# Changing an antibody Fv against Spt5

The target is transcription elongation factor Spt5 from Euryarchaeota: MGIYAVKTTASQETTVADMLADRDNPGVLSALVPSDVTAYVLVEAEDENAVDRAIDRIPHAHSMVEGQTSMQEVEHFLTPKPSVSGVNEGDVVEIISGPFKGEKARIKRIDESSEEVTVELHESTVPIPVTVRGDHIRVLDSEER

The starting heavy and light chains, each numbered sequentially, are: VH: QVQLQESGPGLVAPSQSLSITCTVSGFSLTSSYVNWVRQPPGKGLEWLGMIDFDGDTGYNSALKSRLSISKDNSKSQVFLKMNSLHTDDTARYYCARKKFGALWYWGQGTTVTVSS VL: DIVLTQSPASLSASVGETVTITCRASGNVYNRLAWYQQKQGKSPQLLVYYGSNLADGVPSRFSGSGSGTQYSLKINSLQPDDFGSYYCQHGYDNTYTFGGGTKLEIK

In silico complex, binder last:
Amino acid sequence: MGIYAVKTTASQETTVADMLADRDNPGVLSALVPSDVTAYVLVEAEDENAVDRAIDRIPHAHSMVEGQTSMQEVEHFLTPKPSVSGVNEGDVVEIISGPFKGEKARIKRIDESSEEVTVELHESTVPIPVTVRGDHIRVLDSEER
Amino acid sequence: QVQLQESGPGLVAPSQSLSITCTVSGFSLTSSYVNWVRQPPGKGLEWLGMIDFDGDTGYNSALKSRLSISKDNSKSQVFLKMNSLHTDDTARYYCARKKFGALWYWGQGTTVTVSS
Amino acid sequence: DIVLTQSPASLSASVGETVTITCRASGNVYNRLAWYQQKQGKSPQLLVYYGSNLADGVPSRFSGSGSGTQYSLKINSLQPDDFGSYYCQHGYDNTYTFGGGTKLEIK
Repeated sequence: MGIYAVKTTASQETTVADMLADRDNPGVLSALVPSDVTAYVLVEAEDENAVDRAIDRIPHAHSMVEGQTSMQEVEHFLTPKPSVSGVNEGDVVEIISGPFKGEKARIKRIDESSEEVTVELHESTVPIPVTVRGDHIRVLDSEER
Repeated sequence: QVQLQESGPGLVAPSQSLSITCTVSGFSLTSSYVNWVRQPPGKGLEWLGMIDFDGDTGYNSALKSRLSISKDNSKSQVFLKMNSLHTDDTARYYCARKKFGALWYWGQGTTVTVSS
Repeated sequence: DIVLTQSPASLSASVGETVTITCRASGNVYNRLAWYQQKQGKSPQLLVYYGSNLADGVPSRFSGSGSGTQYSLKINSLQPDDFGSYYCQHGYDNTYTFGGGTKLEIK
């Protein structure tokens, strides 16, 4: 039992993973498309032979990286990202859920442990801080601001 | 330890049939591919055919009408049969295990001479 | 069937030189391109698989490269043990073929 990296054509990672999942592949348990690395699929399998058989007729699967990947090397792909990942103080956001849905706001504070942000609403004449969950906001780009 | 060993007749008359057995160990034929390759004296390698883990076969198109590959998974044996032999079929015959698109493990080969 | 055109057919070189052998395919081989070394009287031995991956125990002075229909095997700093015959091979979807071979001889 191990985790193996399969090199793929860039942008075909999901196609390869789907073929691995949709076919009867003895000895293959799961396939994961890592979010931070392009052109690879991670495959949980019984051994290298199971991976070899599974990818043999998948054109966009180009090779297997020799040897299995340790759980430590894979853990960051399996660890859920905090809902506040990718946001910074000063970012302009839209609130997408709750009683302030649709309002624009600026992030004043980020609490990574609780996965919440404190924002100030743009249209308030008095600074009103509101604490919302990180998954209840969307960071706006420069065109939306 | 992956091993493959070919066993064949040595000398065969023209127009007769050739039968070679490849006995394998260290891997299962139900999970692996086996290929047959030959090499005439002083010449290059020529692919003959293959059998996959499900028993599906592929053959060199120039030789397909004379070739048959089969296996017995329980005996760990792969069989090559070639009909209507010519003196040009004199060669060293190999079986080899495919892995990751390539032939990783080769037998020692067995020499077959086609001569009257 | 895919045809592999291997060149040169023969090559003379001295110990310490760098040589390159090429393999051109008549169609796309989907990166399933391998290189083998065969010494006189011995079975072939795998050097490179999937175009550029070195097989276990192969010295790093060997390297494979290429994509699509054009592939090369490069041998840096030739050693006495490197003289012999070299073959490229393709195999995809139950169809396989070899190149014509390159005989590498000591100058």

All structures and outcomes here are computed predictions, not experimental results.

## Light CDR1 and CDR3

Introduce light N31D and what you get is a predicted improvement in binding. In CDR1, light N31 hydrogen-bonds to the backbone of target H62, whereas the aspartate bonds to the histidine itself and rests against it. A carboxylate is a good partner for histidine, which may explain the gain, although heavy D52 and D54 also pick up salt bridges to target R53. This candidate becomes the running best.

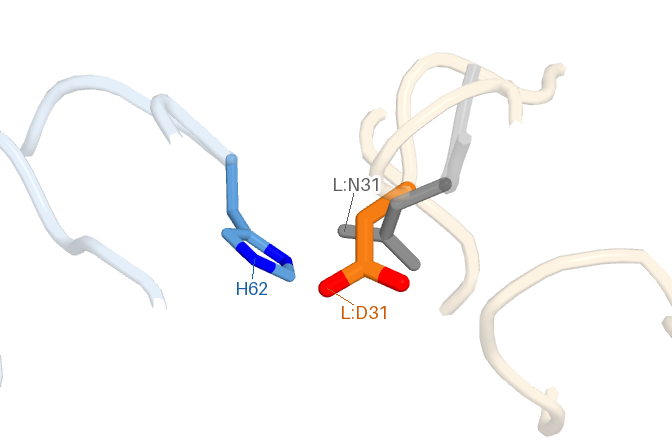
Light N31D beside target H62, with the old side chain gray, the new one orange and the target blue. Throughout, dashed lines are the polar contacts of just the one model drawn; the description keeps to bonds found in a majority of the models.

Next comes light Y92Q, and the predicted call is that it does little to binding. The CDR3 tyrosine only grazes target D56 through P59, and glutamine grazes D56 alone, so little direct contact is at stake. Elsewhere, the salt bridges to target R53 give way to one between heavy D52 and target R57. The running best stays.

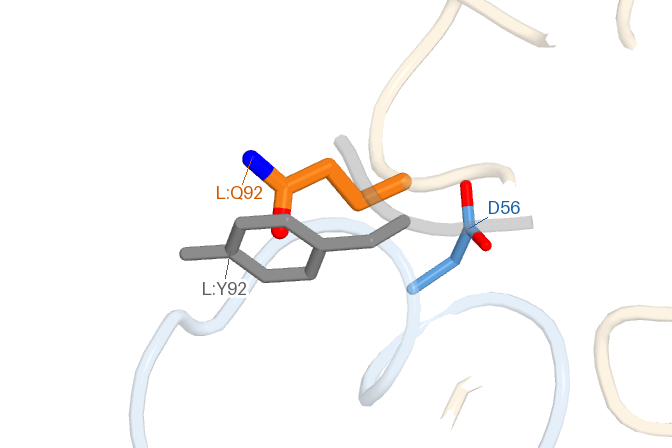
Light Y92Q near target D56, with the old binder laid onto the new pose.

## The loops around the target helix

The modelled grip of the heavy Y33Q variant on the target tightens. In CDR1, heavy Y33 lies against R53 of the target helix, while glutamine only skims target D56. Heavy F53 gains contact with target P26, but both salt bridges to target R53 go. These contacts do not readily explain the gain. The change joins the running best.

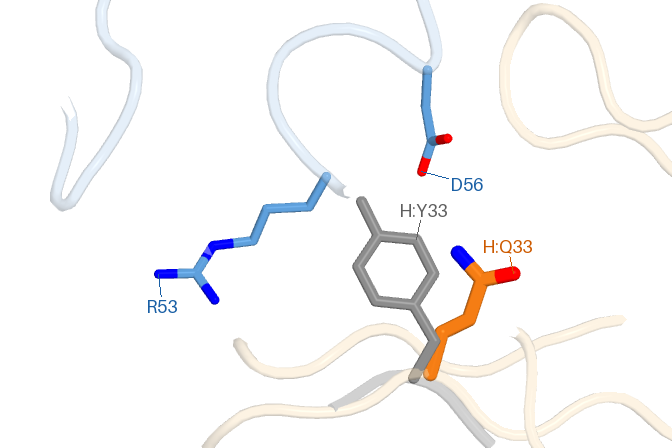
Heavy Y33Q with target R53 and D56.

With heavy F100W and light Y30W/Y50K/Y92M, predicted binding weakens sharply. In heavy CDR3, tryptophan keeps the backbone bond to target D52 but trades packing against target E48 and E66 for D52 and I55. Light W30 still covers target P59 and H60. Light K50 bonds to the backbone of target H62 instead of M64, and light M92 lets go of target P59. The whole pose shifts, so no single change can be blamed, and none is kept.

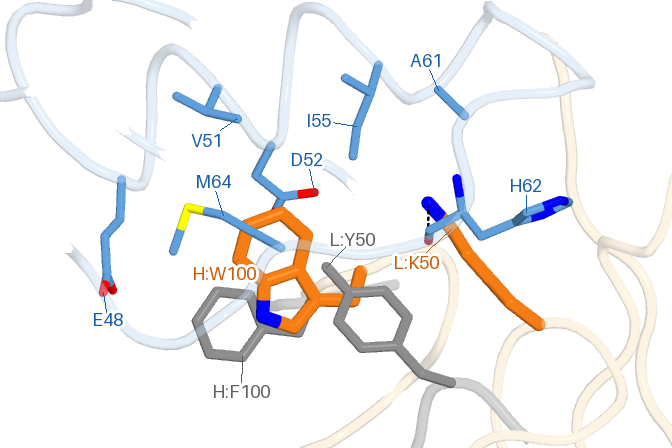
Heavy F100W and light Y50K among target E48, D52, I55, H62 and M64.

Scoring heavy S31D suggests essentially unchanged binding to the target. The CDR1 serine sits at the fringe of target N49 and R53. Aspartate lands near the like charge of target D47 and finds no partner, apparently at little cost. The running best keeps its serine.

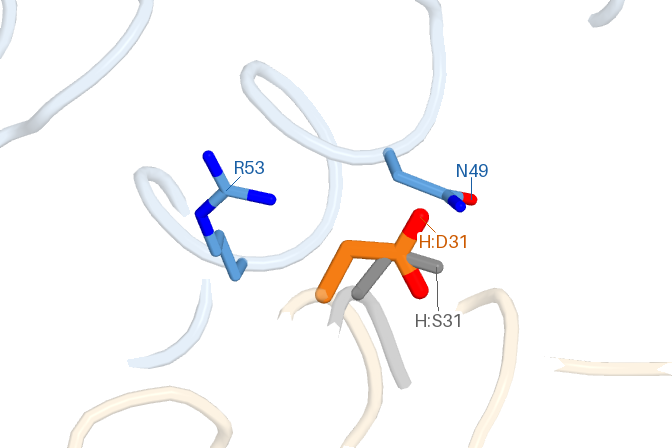
Heavy S31D near target N49 and R53.

I'd call light D93N neutral for predicted binding. Both residues make the same backbone-to-backbone hydrogen bond from CDR3 to target D56, a contact that needs no particular side chain. Packing against target R57 merely passes from light N94 to light Y92. The running best is unchanged.

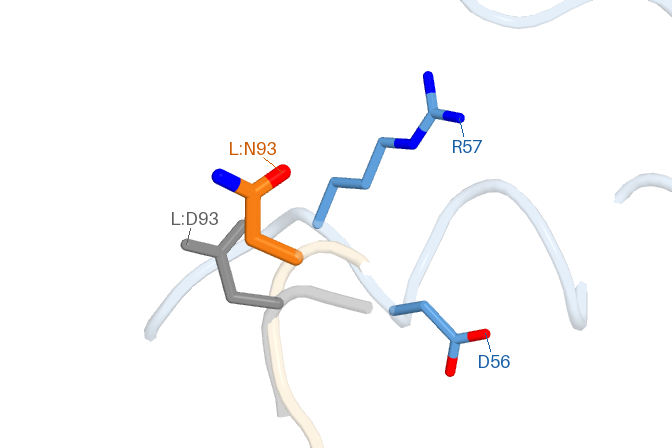
Light D93N with target D56 and R57.

## The light chain along target D56 to M64

Introduce heavy K98N with light Y30T/Y92W/N94Y and the expected result is a decline in binding. Light W92 adds packing and a bond to the backbone of target D56, and light Y94 adds a bond to target R57. However, heavy N98 gives up the lysine's salt bridges to target D52 and D56, and light T30 leaves target P59 and H60 for H62. Light D31 and R32 each lose a hydrogen bond too. The losses may outweigh the new aromatic contacts, and the candidate is dropped.

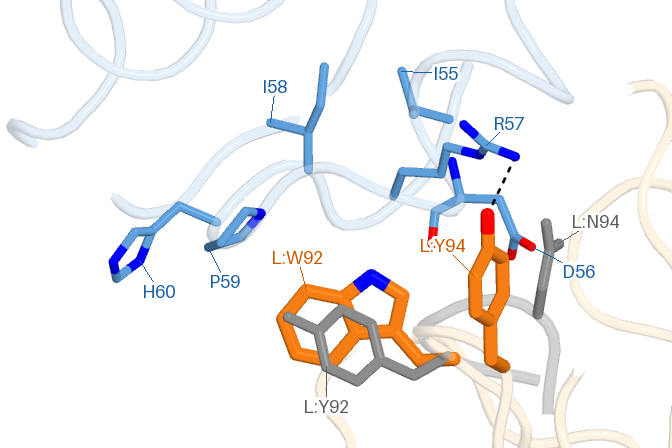
Light Y92W/N94Y along target I55 through H60.

For light Y30S/Y50W, the predicted call is greatly reduced binding. Serine is too small to cover target P59 and H60 as light Y30 does. In CDR2, light W50 still lies against target S63 and M64 but lacks the tyrosine's bond to the M64 backbone. Light D56 also comes close to the like charge of target E66. Either change could be responsible, and neither is carried forward.

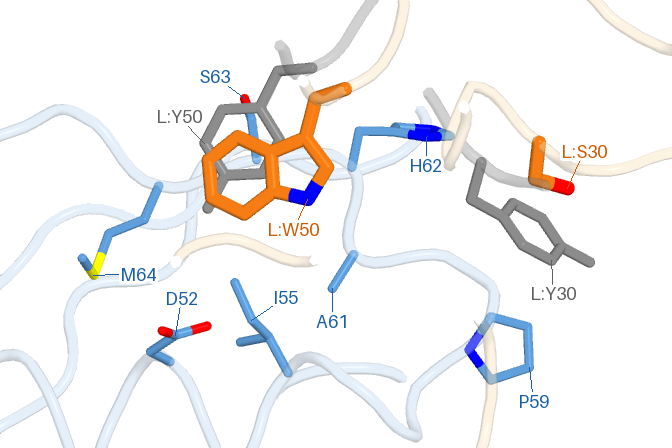
Light Y30S/Y50W with target residues including P59, H62, S63 and M64.

The computed grip of the light N94H variant neither tightens nor loosens. Histidine preserves the asparagine's packing against target R57 and adds a hydrogen bond to target D56. A new polar bond may only repay the cost of displacing water, which would fit this result. The running best stands.

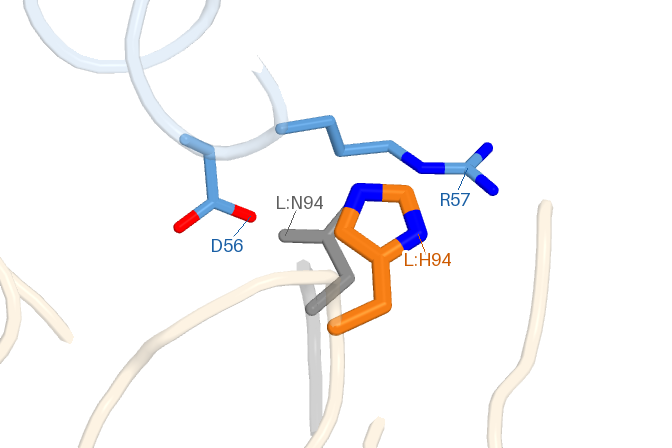
Light N94H beside target D56 and R57.

With light Y30F, predicted binding weakens. Only a hydroxyl is removed, yet the ring now meets target P59 without H60. Farther away, light Y50 loses its bond to the target M64 backbone and heavy K98 loses its salt bridge to target D52. The tyrosine may therefore help seat the wider interface, and it stays in the running best.

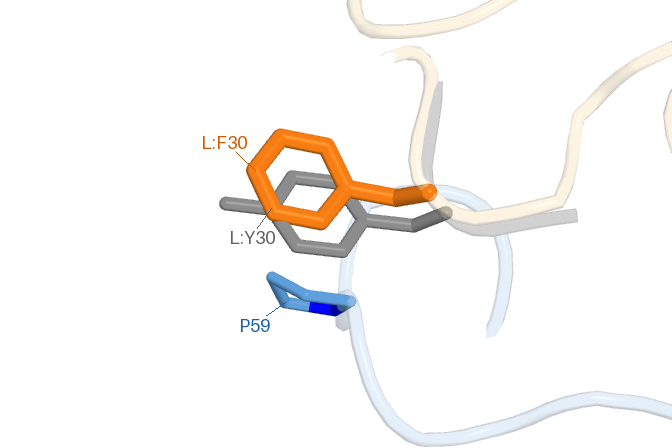
Light Y30F at target P59, with the old binder laid onto the new pose.

## Heavy CDR1 and light CDR3 at the ends of the helix

Scoring heavy S31D together with light Y92Q suggests better binding to the target. Heavy D31 now makes a backbone hydrogen bond to target N49, which the serine only brushes. Light Q92 gives up the tyrosine's packing on target P59, and light Y30 and D31 lose contacts as well. In exchange, heavy CDR2 gathers around target R57, with heavy D52 and D54 forming salt bridges and heavy F53 lying against it.

Each change is neutral alone, although light Y92Q is tested singly only before heavy Y33Q is present. The benefit thus seems to depend on context. Both changes enter the running best.

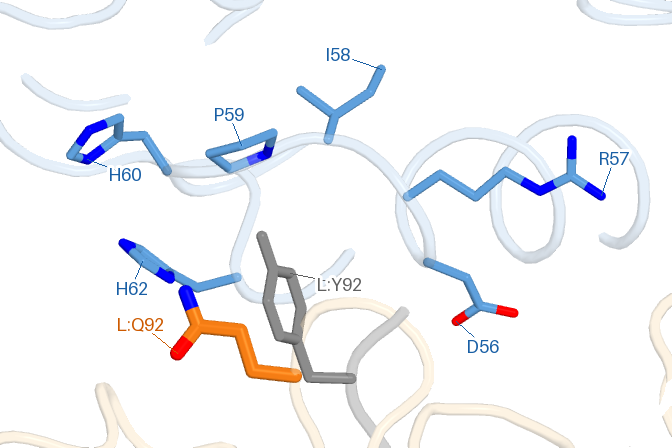
Light Y92Q with target D56 through H60 and H62.

I'd call heavy S32Y/K98T with light Q92H/D93N a predicted winner for binding the target. Where light Q92 hardly reaches the target, histidine bonds to the backbone of target I55, I58 and A61 and nestles against D56 and P59. A compact ring that can donate and accept hydrogen bonds plausibly suits the exposed backbone at the helix end. Light N93 keeps its backbone bond to target D56.

Heavy Y32 meets target N49, where serine has no steady contact. Heavy T98 sheds the lysine's salt bridges, but heavy Q33 and light Y96 now bond to target D56, and heavy D31 pairs with target R53. The credit cannot be divided, and all four changes pass into the running best.

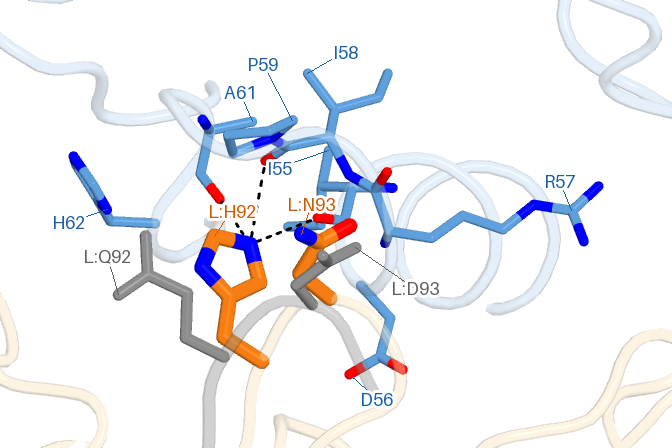
Light Q92H/D93N among target I55, D56, I58, P59 and A61.

## Heavy CDR2 and CDR3

Introduce heavy D52E/K99H/F100Y with light D31Q and what you get is a steep decline in predicted binding. Heavy E52 loses the aspartate's salt bridge to target R57 and sits near the like charge of target D56. Heavy H99 gains a hydrogen bond to target D52, and heavy Y100 adds one to target E48 while keeping its packing. Light Q31 loses a faint contact with target K7. The misplaced charge is a plausible cause, but it is not tested alone. The candidate is set aside.

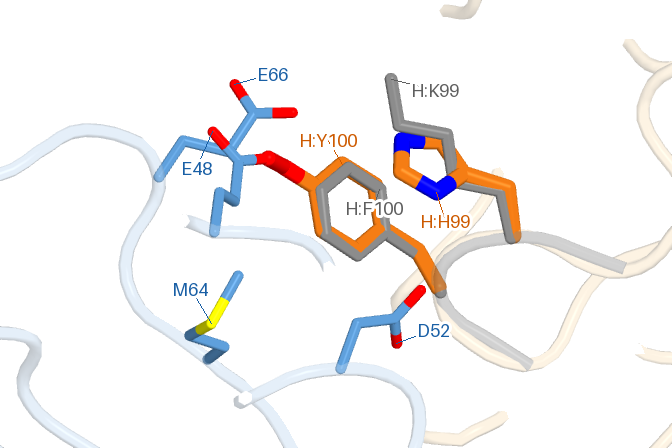
Heavy K99H/F100Y with target E48, D52, M64 and E66.

Looking at heavy F53M, the predicted call is reduced binding. Phenylalanine spans target P26, R53 and R57, while methionine reaches only the two arginines. Heavy D31 also loses its bonds to target N49 and R53. A flat, rigid ring probably fills this surface better than a flexible chain, and the running best retains it.

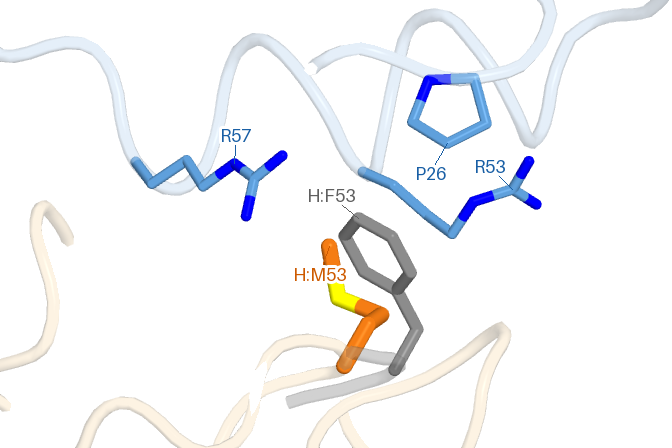
Heavy F53M against target P26, R53 and R57.

## The whole interface

The best design overall carries heavy S31D/S32Y/Y33Q/K98T and light N31D/Y92H/D93N. It is predicted to bind far better than the start, with a confidently modelled interface.

Its sequences are: VH: QVQLQESGPGLVAPSQSLSITCTVSGFSLTDYQVNWVRQPPGKGLEWLGMIDFDGDTGYNSALKSRLSISKDNSKSQVFLKMNSLHTDDTARYYCARTKFGALWYWGQGTTVTVSS VL: DIVLTQSPASLSASVGETVTITCRASGNVYDRLAWYQQKQGKSPQLLVYYGSNLADGVPSRFSGSGSGTQYSLKINSLQPDDFGSYYCQHGHNNTYTFGGGTKLEIK

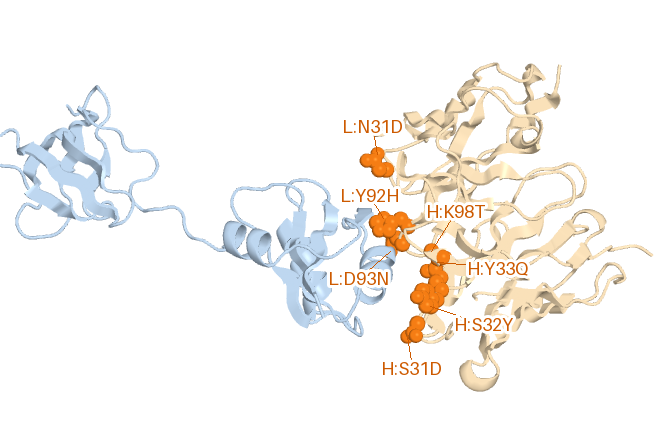
The final complex, with the target pale blue, the binder pale orange and side chains that differ from the start as orange spheres.

Around target R53 and R57, the predictions favor short acidic side chains at heavy 31, 52 and 54, with phenylalanine at heavy 53. They favor neutral hydrogen-bonding partners for target D56, namely heavy Q33 and light Y96, alongside the salt bridge from light R32. Histidine at light 92 against the helix end and tyrosine at heavy 32 against target N49 are supported as part of a combination.

Along the neighboring loop and strand, the predictions favor aspartate at light 31 and tyrosines at light 30 and 50, the latter bonding to the target M64 backbone. Heavy F100 covers target E48, D52, M64 and E66. Every candidate replacing light Y30, light Y50 or heavy F100 fares worse, though only light Y30 is tested alone. The predictions argue against disturbing these rings, removing the ring at heavy 53 or, less certainly, lengthening the acid at heavy 52. They also give no reason to keep a change merely because it adds a hydrogen bond.